Q: The target is a pectinesterase inhibitor domain-containing protein from Lamiales, and the binder is a nanobody. Both are numbered straight along the chain.
Target sequence: MAYSNATDTRDYIASKIKSGGGKPETLRGLKKCLGYYEEAVRILAEMLGNLDSETFSGLDKLSVEAEGYPRACEKRFGGRSPITTRNDNLIKLANICYVVALLYEYH
Starting binder sequence: QVQLQESGGGLVQAGGSLRLSCAASGRTSSIFATGWYRQAPGKERELVATITSRGRTKYADSVRGRFTIARDNAKNTVYLQMNSLNPEDTAVYYCNALEIDLEQLERYWYWGQGTQVTVSS

Folding the sequences together gives this model.
Amino acid sequence: MAYSNATDTRDYIASKIKSGGGKPETLRGLKKCLGYYEEAVRILAEMLGNLDSETFSGLDKLSVEAEGYPRACEKRFGGRSPITTRNDNLIKLANICYVVALLYEYH
Amino acid sequence: QVQLQESGGGLVQAGGSLRLSCAASGRTSSIFATGWYRQAPGKERELVATITSRGRTKYADSVRGRFTIARDNAKNTVYLQMNSLNPEDTAVYYCNALEIDLEQLERYWYWGQGTQVTVSS
Repeated sequence: MAYSNATDTRDYIASKIKSGGGKPETLRGLKKCLGYYEEAVRILAEMLGNLDSETFSGLDKLSVEAEGYPRACEKRFGGRSPITTRNDNLIKLANICYVVALLYEYH
Repeated sequence: QVQLQESGGGLVQAGGSLRLSCAASGRTSSIFATGWYRQAPGKERELVATITSRGRTKYADSVRGRFTIARDNAKNTVYLQMNSLNPEDTAVYYCNALEIDLEQLERYWYWGQGTQVTVSS
């Protein structure tokens, strides 16, 4: 479920880019966000798998990286992207994993 | 939606033992982890021990080897066995539960009222 939300968002961004509407600045920002979401999808699969198996070593680093991609996307738009809700959802997910990592992992 | 009730605190001589209990009621199926925190006068609340729903445990360095956390799923109760107590263990002990919901992207912390543990020299 949470993994599919990230893949759905990646596909949504790709669809928005392909339809070509909007200002050139918005299109450039969405292309950057697509790159961020490609990385987020990869990291999220590992992060959520580790959470489910209670493999906590390194989960804090995975969570920080996973949080960074939607934040970078949002920053490209000054905090008001066309996908703010989707970015916020991925940030929330990463933060849940981070809270668990802090409880169970030593650095 | 989750209520936590601690018991088992009290006064004990140094070197003695106590067992704290934390009974959970309400919607307990989404609890990821249950743990014990403590707060001594003038100090910040600190983690003592946690146990996950799958049984993974963690202990503060100061209690490792002396305290044991365990869960009885049939009773929805988590225990903290405290052995070899010393005066530095004197604190209010709080039970805590972390609920996570990956469908709703929410996390909730639940706390008990606390139980006093006093270790005399």
The structures and the binding outcomes discussed here are all computed, and no measured affinity supports them. The starting design is the first parent. Take a variant with three mutations: Phe32 to Trp in CDR1, and Leu98 to Pro and Leu105 to Phe in CDR3. In the parent, Phe32 packs against the target's Leu51, Phe56 and Val100, Leu98 grazes Val100 and Leu103, and Leu105 sits against Asn89, Lys92 and Leu93. What happens?

A: The variant is predicted to bind much more weakly, so the parent stays. The model finds no reliable placement for it, which leaves no new contacts to read. One possible reason is size, since Trp and Phe are both bulkier than the side chains they replace, but the three mutations can't be separated.

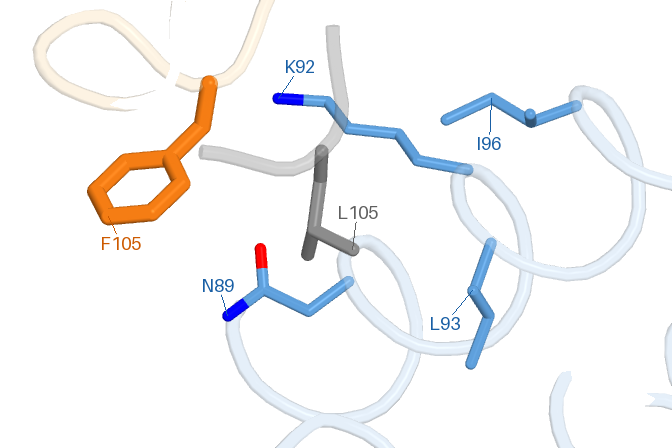
Leu105 to Phe, laid onto the parent's pose, with the old side chain in gray, the new one in orange and the target's Asn89, Lys92, Leu93 and Ile96 in blue. In every panel, a dashed line is a polar contact in that particular model; some don't hold up in repeat predictions, and the text doesn't count them.

Q: Next, Phe32 to Tyr, Lys58 to Asn in CDR2 and Glu106 to Ala in CDR3. Lys58 hydrogen-bonds to the backbone of the target's Leu103 and packs on Leu103 and Tyr104, while Glu106 only brushes Ile96.

A: Predicted affinity decreases sharply, and the parent is kept. Again the binder has no dependable position on the target. Asn is shorter than Lys and uncharged, so it may not replace Lys58's contacts, though Tyr32 could equally be to blame.

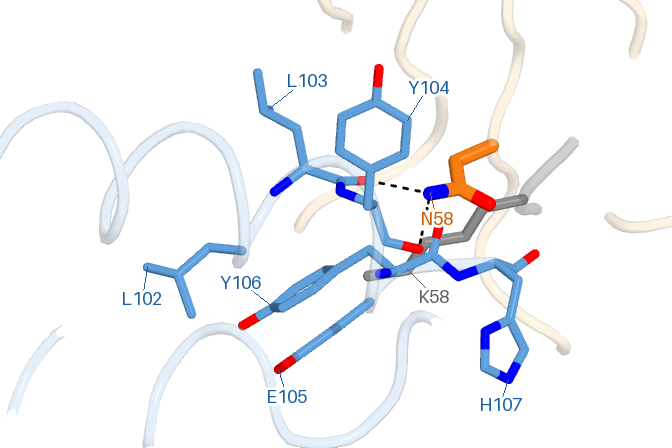
Lys58 to Asn, shown near the target's Leu103, Tyr104 and Glu105.

Q: What about Phe32 to Leu together with Leu98 to Val? Phe32 still fills its place among Leu51, Phe56 and Val100, and Leu98 still makes slight contact with Val100 and Leu103.

A: This is a far poorer predicted binder, and the parent is unchanged. No trustworthy pose emerges. Both new residues are hydrophobic, but Leu lacks the aromatic ring and Val is smaller than Leu, so the likely loss is in how well the surface is covered.

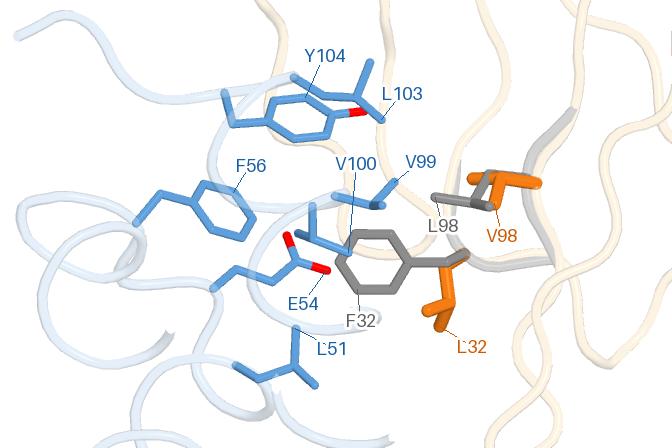
Phe32 to Leu and Leu98 to Val, laid onto the parent's pose beside the target's Leu51, Phe56, Val100 and Leu103.

Q: Now Arg56 to Gly and Lys58 to Asn in CDR2, with Leu105 to Ile in CDR3. Arg56 hydrogen-bonds to the backbone of Glu54 and packs on Phe56. Lys58 and Leu105 have the contacts already described.

A: The mutations are together predicted to diminish binding severely, so the parent remains. The modelled complex is too uncertain to show what replaces the old contacts. Two long, positively charged side chains disappear at once, which probably costs more than the subtle change from Leu to Ile.

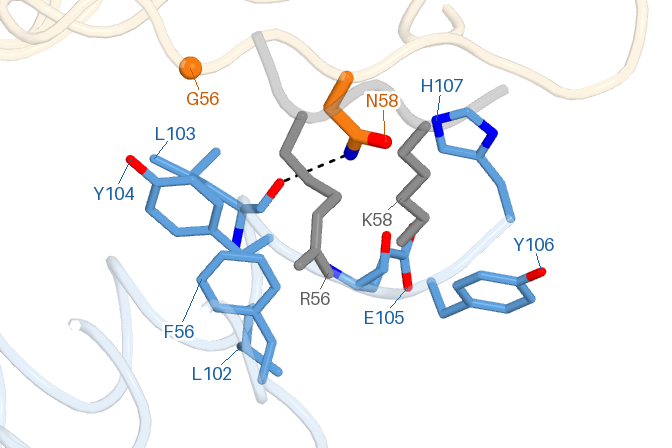
Arg56 to Gly and Lys58 to Asn, shown near the target's Phe56, Leu103 and Tyr104.

Q: Consider Phe32 to Tyr with Thr52 to Arg. Thr52, in CDR2, hydrogen-bonds to the target's Glu54 and packs on Glu54, Phe56 and Tyr104.

A: The variant is predicted to bind far worse, and the parent holds. It has no settled pose. Arg could in principle attract the acidic Glu54, so charge is an unlikely culprit; Arg is much larger than Thr, and crowding is a plausible explanation.

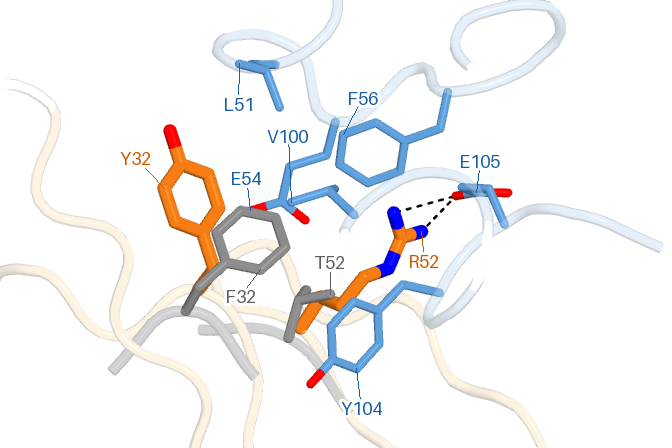
Phe32 to Tyr and Thr52 to Arg, shown near the target's Leu51, Glu54, Phe56 and Tyr104.

Q: Suppose Ala33 in CDR1, which packs on the target's Tyr104, becomes Leu, and Leu105 becomes Thr.

A: Predicted affinity falls steeply, leaving the parent in place. The model can't position this variant with any certainty. Thr is more polar than Leu and suits the hydrophobic Leu93 less well, while Leu33 adds bulk beside Tyr104; either may matter.

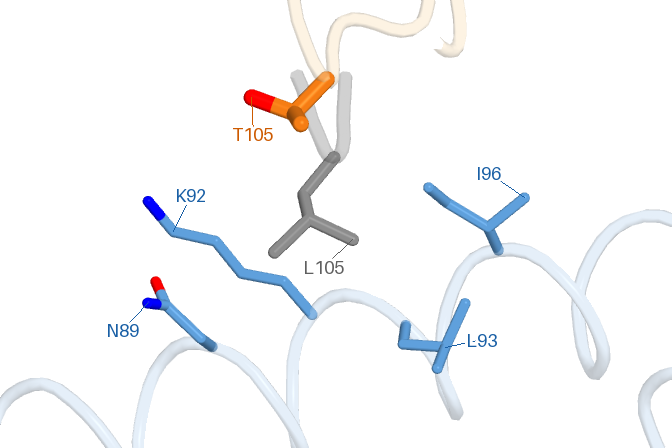
Leu105 to Thr, laid onto the parent's pose beside the target's Asn89, Lys92 and Leu93.

Q: Two CDR2 mutations come next: Thr52 to Ile and Arg54 to Asp. Arg54 forms a salt bridge with the target's Asp52, hydrogen-bonds to that residue's backbone and packs on Glu54.

A: Binding is predicted to be much weaker, and the parent survives. No pose can be relied on. Asp54 would put a negative charge near Asp52 and Glu54, where repulsion is likely, and Ile can't hydrogen-bond to Glu54 through its side chain.

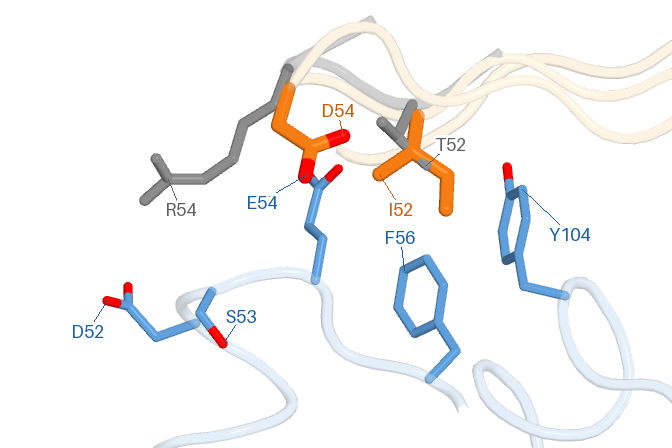
Thr52 to Ile and Arg54 to Asp, laid onto the parent's pose beside the target's Asp52, Glu54 and Tyr104.

Q: How does Thr52 to Asp fare with Leu102 to Thr and Leu105 to Lys? Leu102, in CDR3, lightly touches the target's Ala2, Leu51, Leu93 and Ile96.

A: It is a much poorer predicted binder, so the parent carries on. The interface is not resolved with confidence. Charge offers a simple reading: Asp52 would face the target's Glu54, and Lys105 would face its Lys92, each a pairing of like charges.

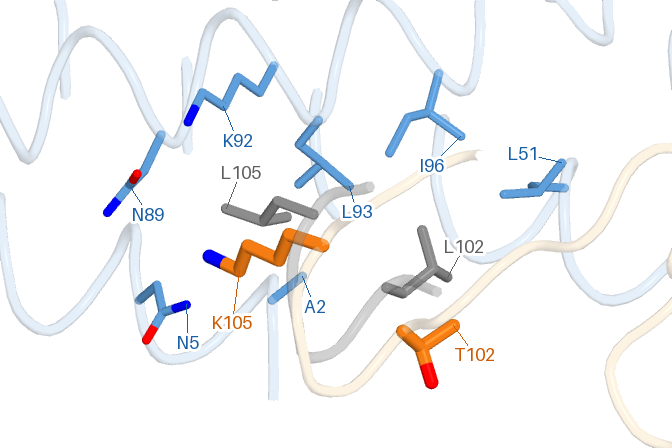
Leu102 to Thr and Leu105 to Lys, laid onto the parent's pose beside the target's Leu51, Lys92, Leu93 and Ile96.

Q: Now Ile51 to Val and Arg56 to Lys in CDR2, plus Arg107 to Tyr in CDR3. Ile51 barely reaches the target's Tyr104, and Arg107 packs on Val99.

A: The variant is predicted to bind more tightly and becomes the new parent, carrying all three mutations. Tyr107 packs on Ile96 as well as Val99, and Leu98 now packs on Val99. Lys56 gives up the hydrogen bond but packs on Glu54 and Phe56, and Val51 changes little. An aromatic ring probably suits the hydrophobic Ile96 and Val99 better than a charged Arg, though the gain belongs to the trio.

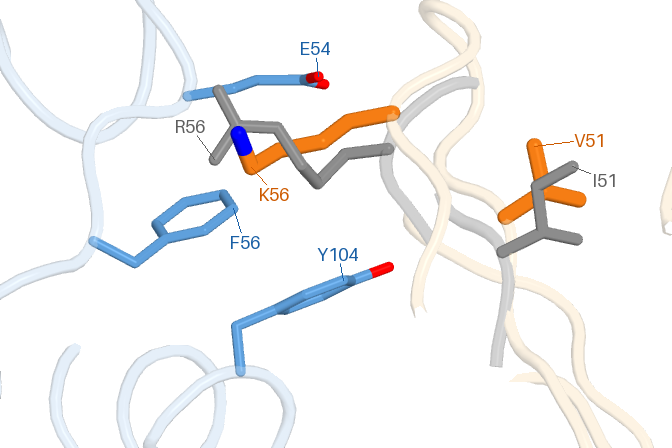
Ile51 to Val and Arg56 to Lys, shown near the target's Glu54, Phe56 and Tyr104.

Q: From this parent, try Thr52 to Asn, Arg54 to Lys and Leu98 to Pro. Thr52 and Arg54 still bond with Glu54 and Asp52 respectively.

A: Predicted binding drops heavily, and the parent stands. The variant loses any well-defined pose. Lys54 keeps the positive charge, so charge alone doesn't explain the result; Pro98 may be disruptive because proline restricts the backbone.

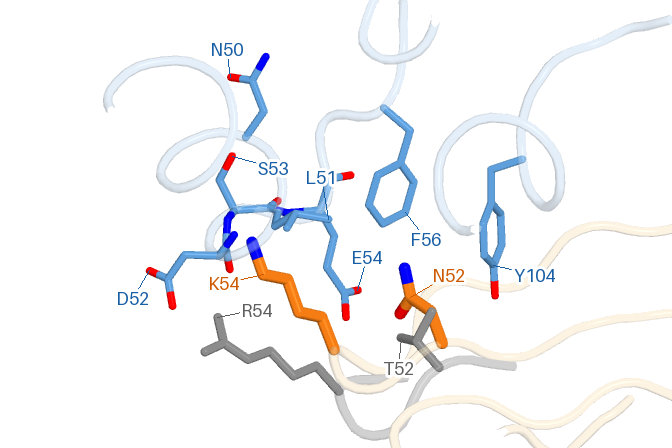
Thr52 to Asn and Arg54 to Lys, laid onto the parent's pose beside the target's Asp52, Glu54 and Tyr104.

Q: What if Thr34 in CDR1, which has no steady contact with the target, becomes Met, and Leu98 becomes Phe?

A: This pair is predicted to boost binding, and both mutations enter the new parent. Phe98 packs on Val100 as well as Val99, and Phe32 adds contacts with Glu54 and Tyr104. The larger hydrophobic side chain at 98 probably covers more of the valine surface. Met34 still has no steady contact, so its share is unclear.

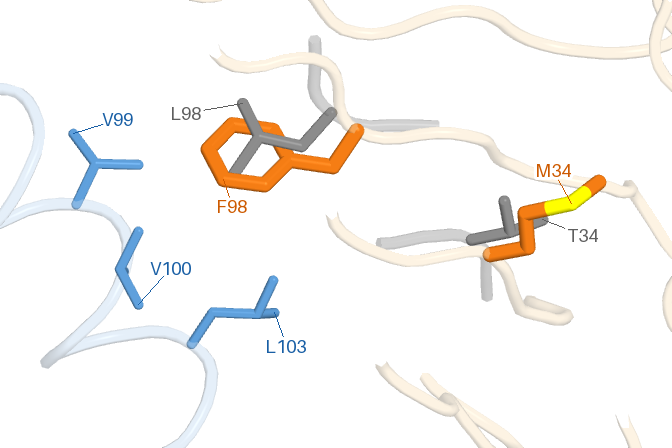
Thr34 to Met and Leu98 to Phe, shown near the target's Val99, Val100 and Leu103.

Q: Next are Ser53 to Leu and Lys56 to Gly in CDR2, with Tyr107 to Ala in CDR3. Ser53 hydrogen-bonds to the target's Glu54, Lys56 to that residue's backbone, and Tyr107 packs on Ile96 and Val99.

A: The variant is predicted to bind worse, though without the collapse seen in many others, and the parent is retained. Leu53, Gly56 and Ala107 make only faint contacts, and Thr50 loses its hydrogen bond to Tyr104. The likely cause is the combined loss of polar groups and an aromatic ring.

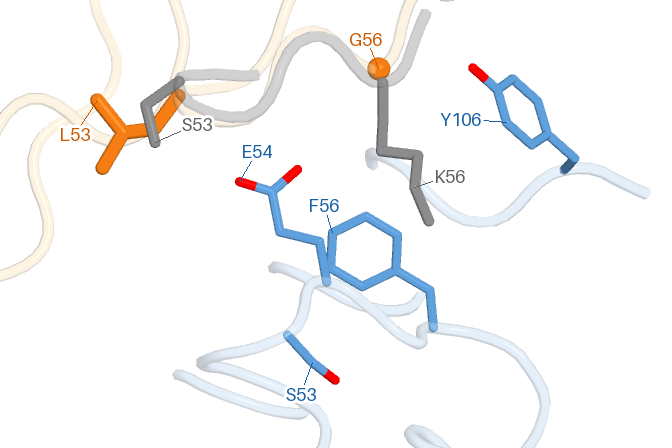
Ser53 to Leu and Lys56 to Gly, shown near the target's Glu54, Phe56 and Tyr106.

Q: And Thr52 to Ala, Lys56 to Ser and Phe98 to Arg?

A: Predicted affinity decreases greatly, so the parent is kept. No firm placement survives. Arg98 would set a charge against the hydrophobic Val99 and Val100, and Ala52 lacks the hydroxyl that Thr offers near Glu54; both are reasonable suspects.

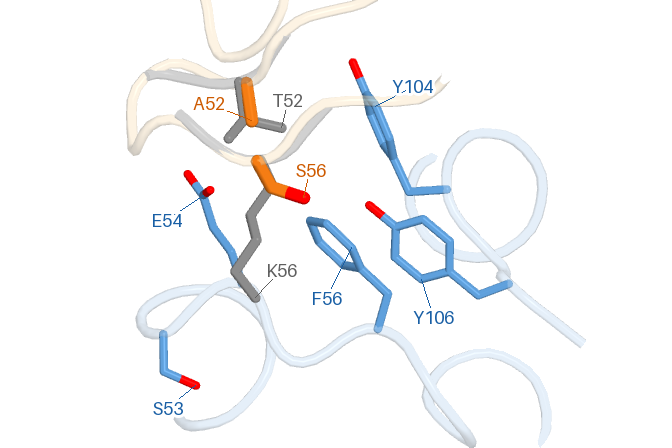
Thr52 to Ala and Lys56 to Ser, laid onto the parent's pose beside the target's Glu54, Phe56 and Tyr104.

Q: Then Val51 to Phe and Arg54 to Glu. Val51 just touches the target's Tyr104, while Arg54 keeps its salt bridge with Asp52 and also packs on Ser53 and Glu54.

A: It is predicted to bind far more weakly, and the parent is untouched. The model commits to no pose. Reversing the charge at 54 beside acidic Asp52 and Glu54 is the likeliest problem, though the bulk of Phe51 may contribute.

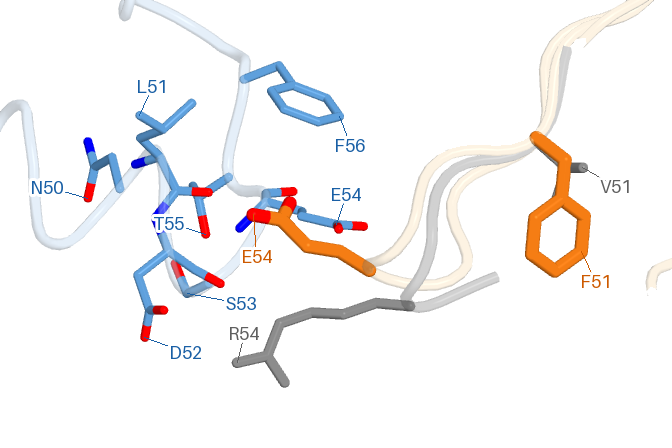
Val51 to Phe and Arg54 to Glu, laid onto the parent's pose beside the target's Leu51, Asp52, Ser53 and Glu54.

Q: How about Ala33 to Tyr, Arg54 to Gln and Leu105 to Met?

A: The combination is a drastically poorer predicted binder, and the parent persists. Its position on the target is unclear. Gln is polar but uncharged, so it can't keep the salt bridge with Asp52; the effects of Tyr33 and Met105 can't be told apart from that loss.

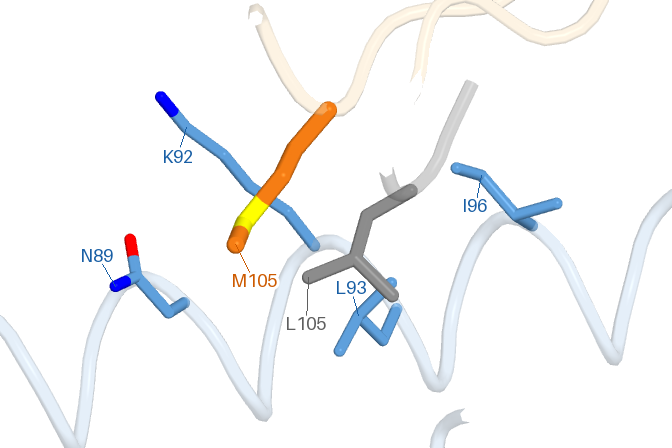
Leu105 to Met, shown near the target's Asn89, Lys92 and Leu93.

Q: Now Ala33 to Ser, Thr52 to Ser and Asp101 to Gly, the last in CDR3, where Asp101 only skims the target's Ile96.

A: Predicted affinity increases, and all three mutations pass into the new parent. Ser33 packs on Tyr104 and also hydrogen-bonds to it. Ser52 keeps its hydrogen bond to Glu54, and its backbone gains one to Tyr104. Lys58 now reaches Glu105. Small hydroxyl side chains seem to suit this polar edge, while Gly101 touches no more than Asp did.

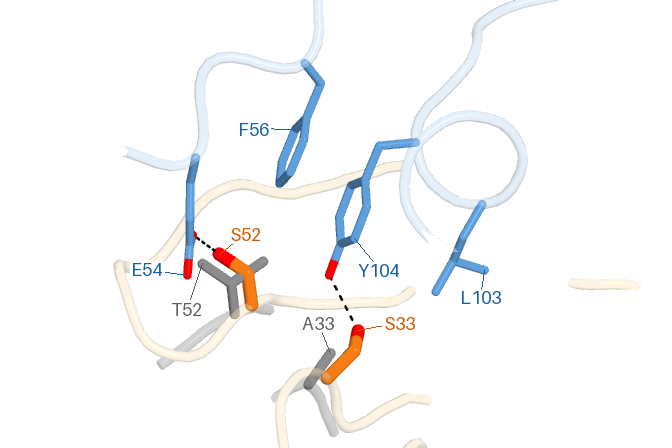
Ala33 to Ser and Thr52 to Ser, shown near the target's Glu54, Leu103 and Tyr104.

Q: Try three CDR3 mutations: Phe98 to Val, Glu106 to Arg and Trp109 to Ile. Trp109 packs on the target's Leu103.

A: Binding is predicted to be far worse, so the parent stays. Val98 shifts its packing to Leu103, Ile109 has no steady contact, and Arg106 still only brushes Ile96. Losing two aromatic side chains probably leaves the hydrophobic surface less well covered.

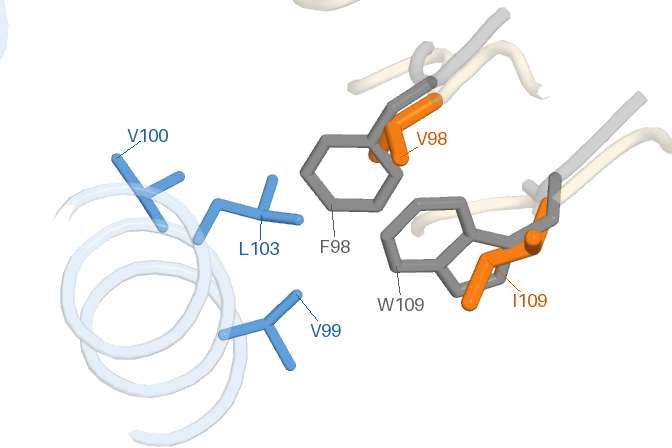
Phe98 to Val and Trp109 to Ile, shown near the target's Val99, Val100 and Leu103.

Q: And Ser33 to Trp with Leu105 to Ala?

A: The pair is predicted to diminish binding badly, and the parent is kept. Trp33 packs on Leu103 but loses both the hydrogen bond and the packing with Tyr104, and Ala105 keeps only Lys92. One side chain is probably too large and the other too small.

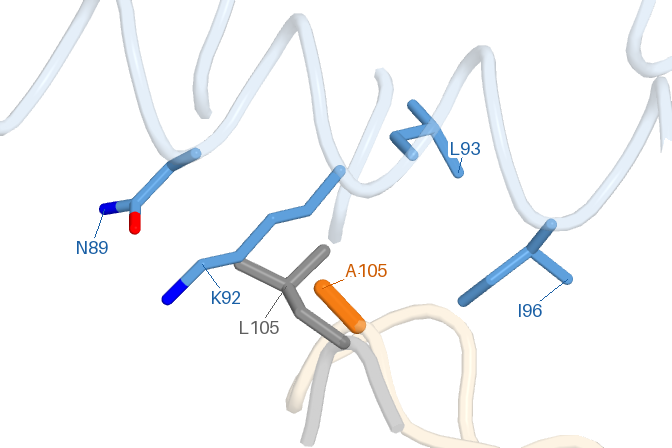
Leu105 to Ala, shown near the target's Asn89, Lys92 and Leu93.

Q: Which design is the overall best?

A: It is the variant that brought in Ser33, Ser52 and Gly101, on top of Val51, Lys56, Tyr107, Met34 and Phe98. It is predicted to bind far more tightly than the starting design.
Best design sequence: QVQLQESGGGLVQAGGSLRLSCAASGRTSSIFSMGWYRQAPGKERELVATVSSRGKTKYADSVRGRFTIARDNAKNTVYLQMNSLNPEDTAVYYCNAFEIGLEQLEYYWYWGQGTQVTVSS

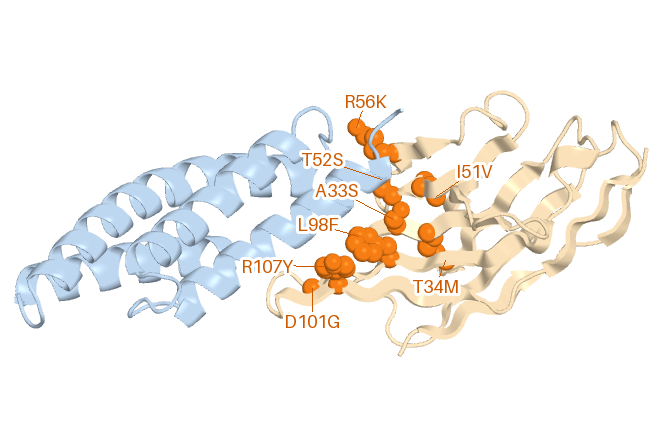
The whole final complex, with the target in pale blue, the binder in pale orange and the side chains that differ from the start as orange spheres.

Q: What does this target want from a binder?

A: The predictions favor hydrophobic side chains from CDR1 and CDR3 against the target's helices, and a polar, partly positive CDR2 against its acidic loop. Every variant combines mutations, so these lessons describe positions under suspicion, not proven causes.

On the hydrophobic side, Phe32 is best left alone: Trp, Tyr and Leu all appear in much weaker variants. Position 98 favors Phe over Leu, with Val, Pro and Arg faring poorly. Leu105 looks just as demanding, since Phe, Ile, Met, Ala, Thr and Lys all accompany large losses. Tyr107 and Trp109 supply useful aromatic packing.

In CDR2, Arg54 pairs with the target's Asp52, and Asp, Glu, Gln and even Lys appear only in failing combinations. Position 52 favors a small hydroxyl side chain, Thr or Ser, near Glu54. Ser53 also bonds there. Lys58 is worth keeping, and Lys or Arg at 56 looks safer than Gly or Ser. At 33, in CDR1, small Ser or Ala is favored over Leu, Tyr or Trp.

What to avoid is negative charge near Asp52 and Glu54, positive charge near Lys92 or the valines, and bulk at 33. Thr50, Ile100 and Glu103 also touch the target but are never varied, so their importance remains open.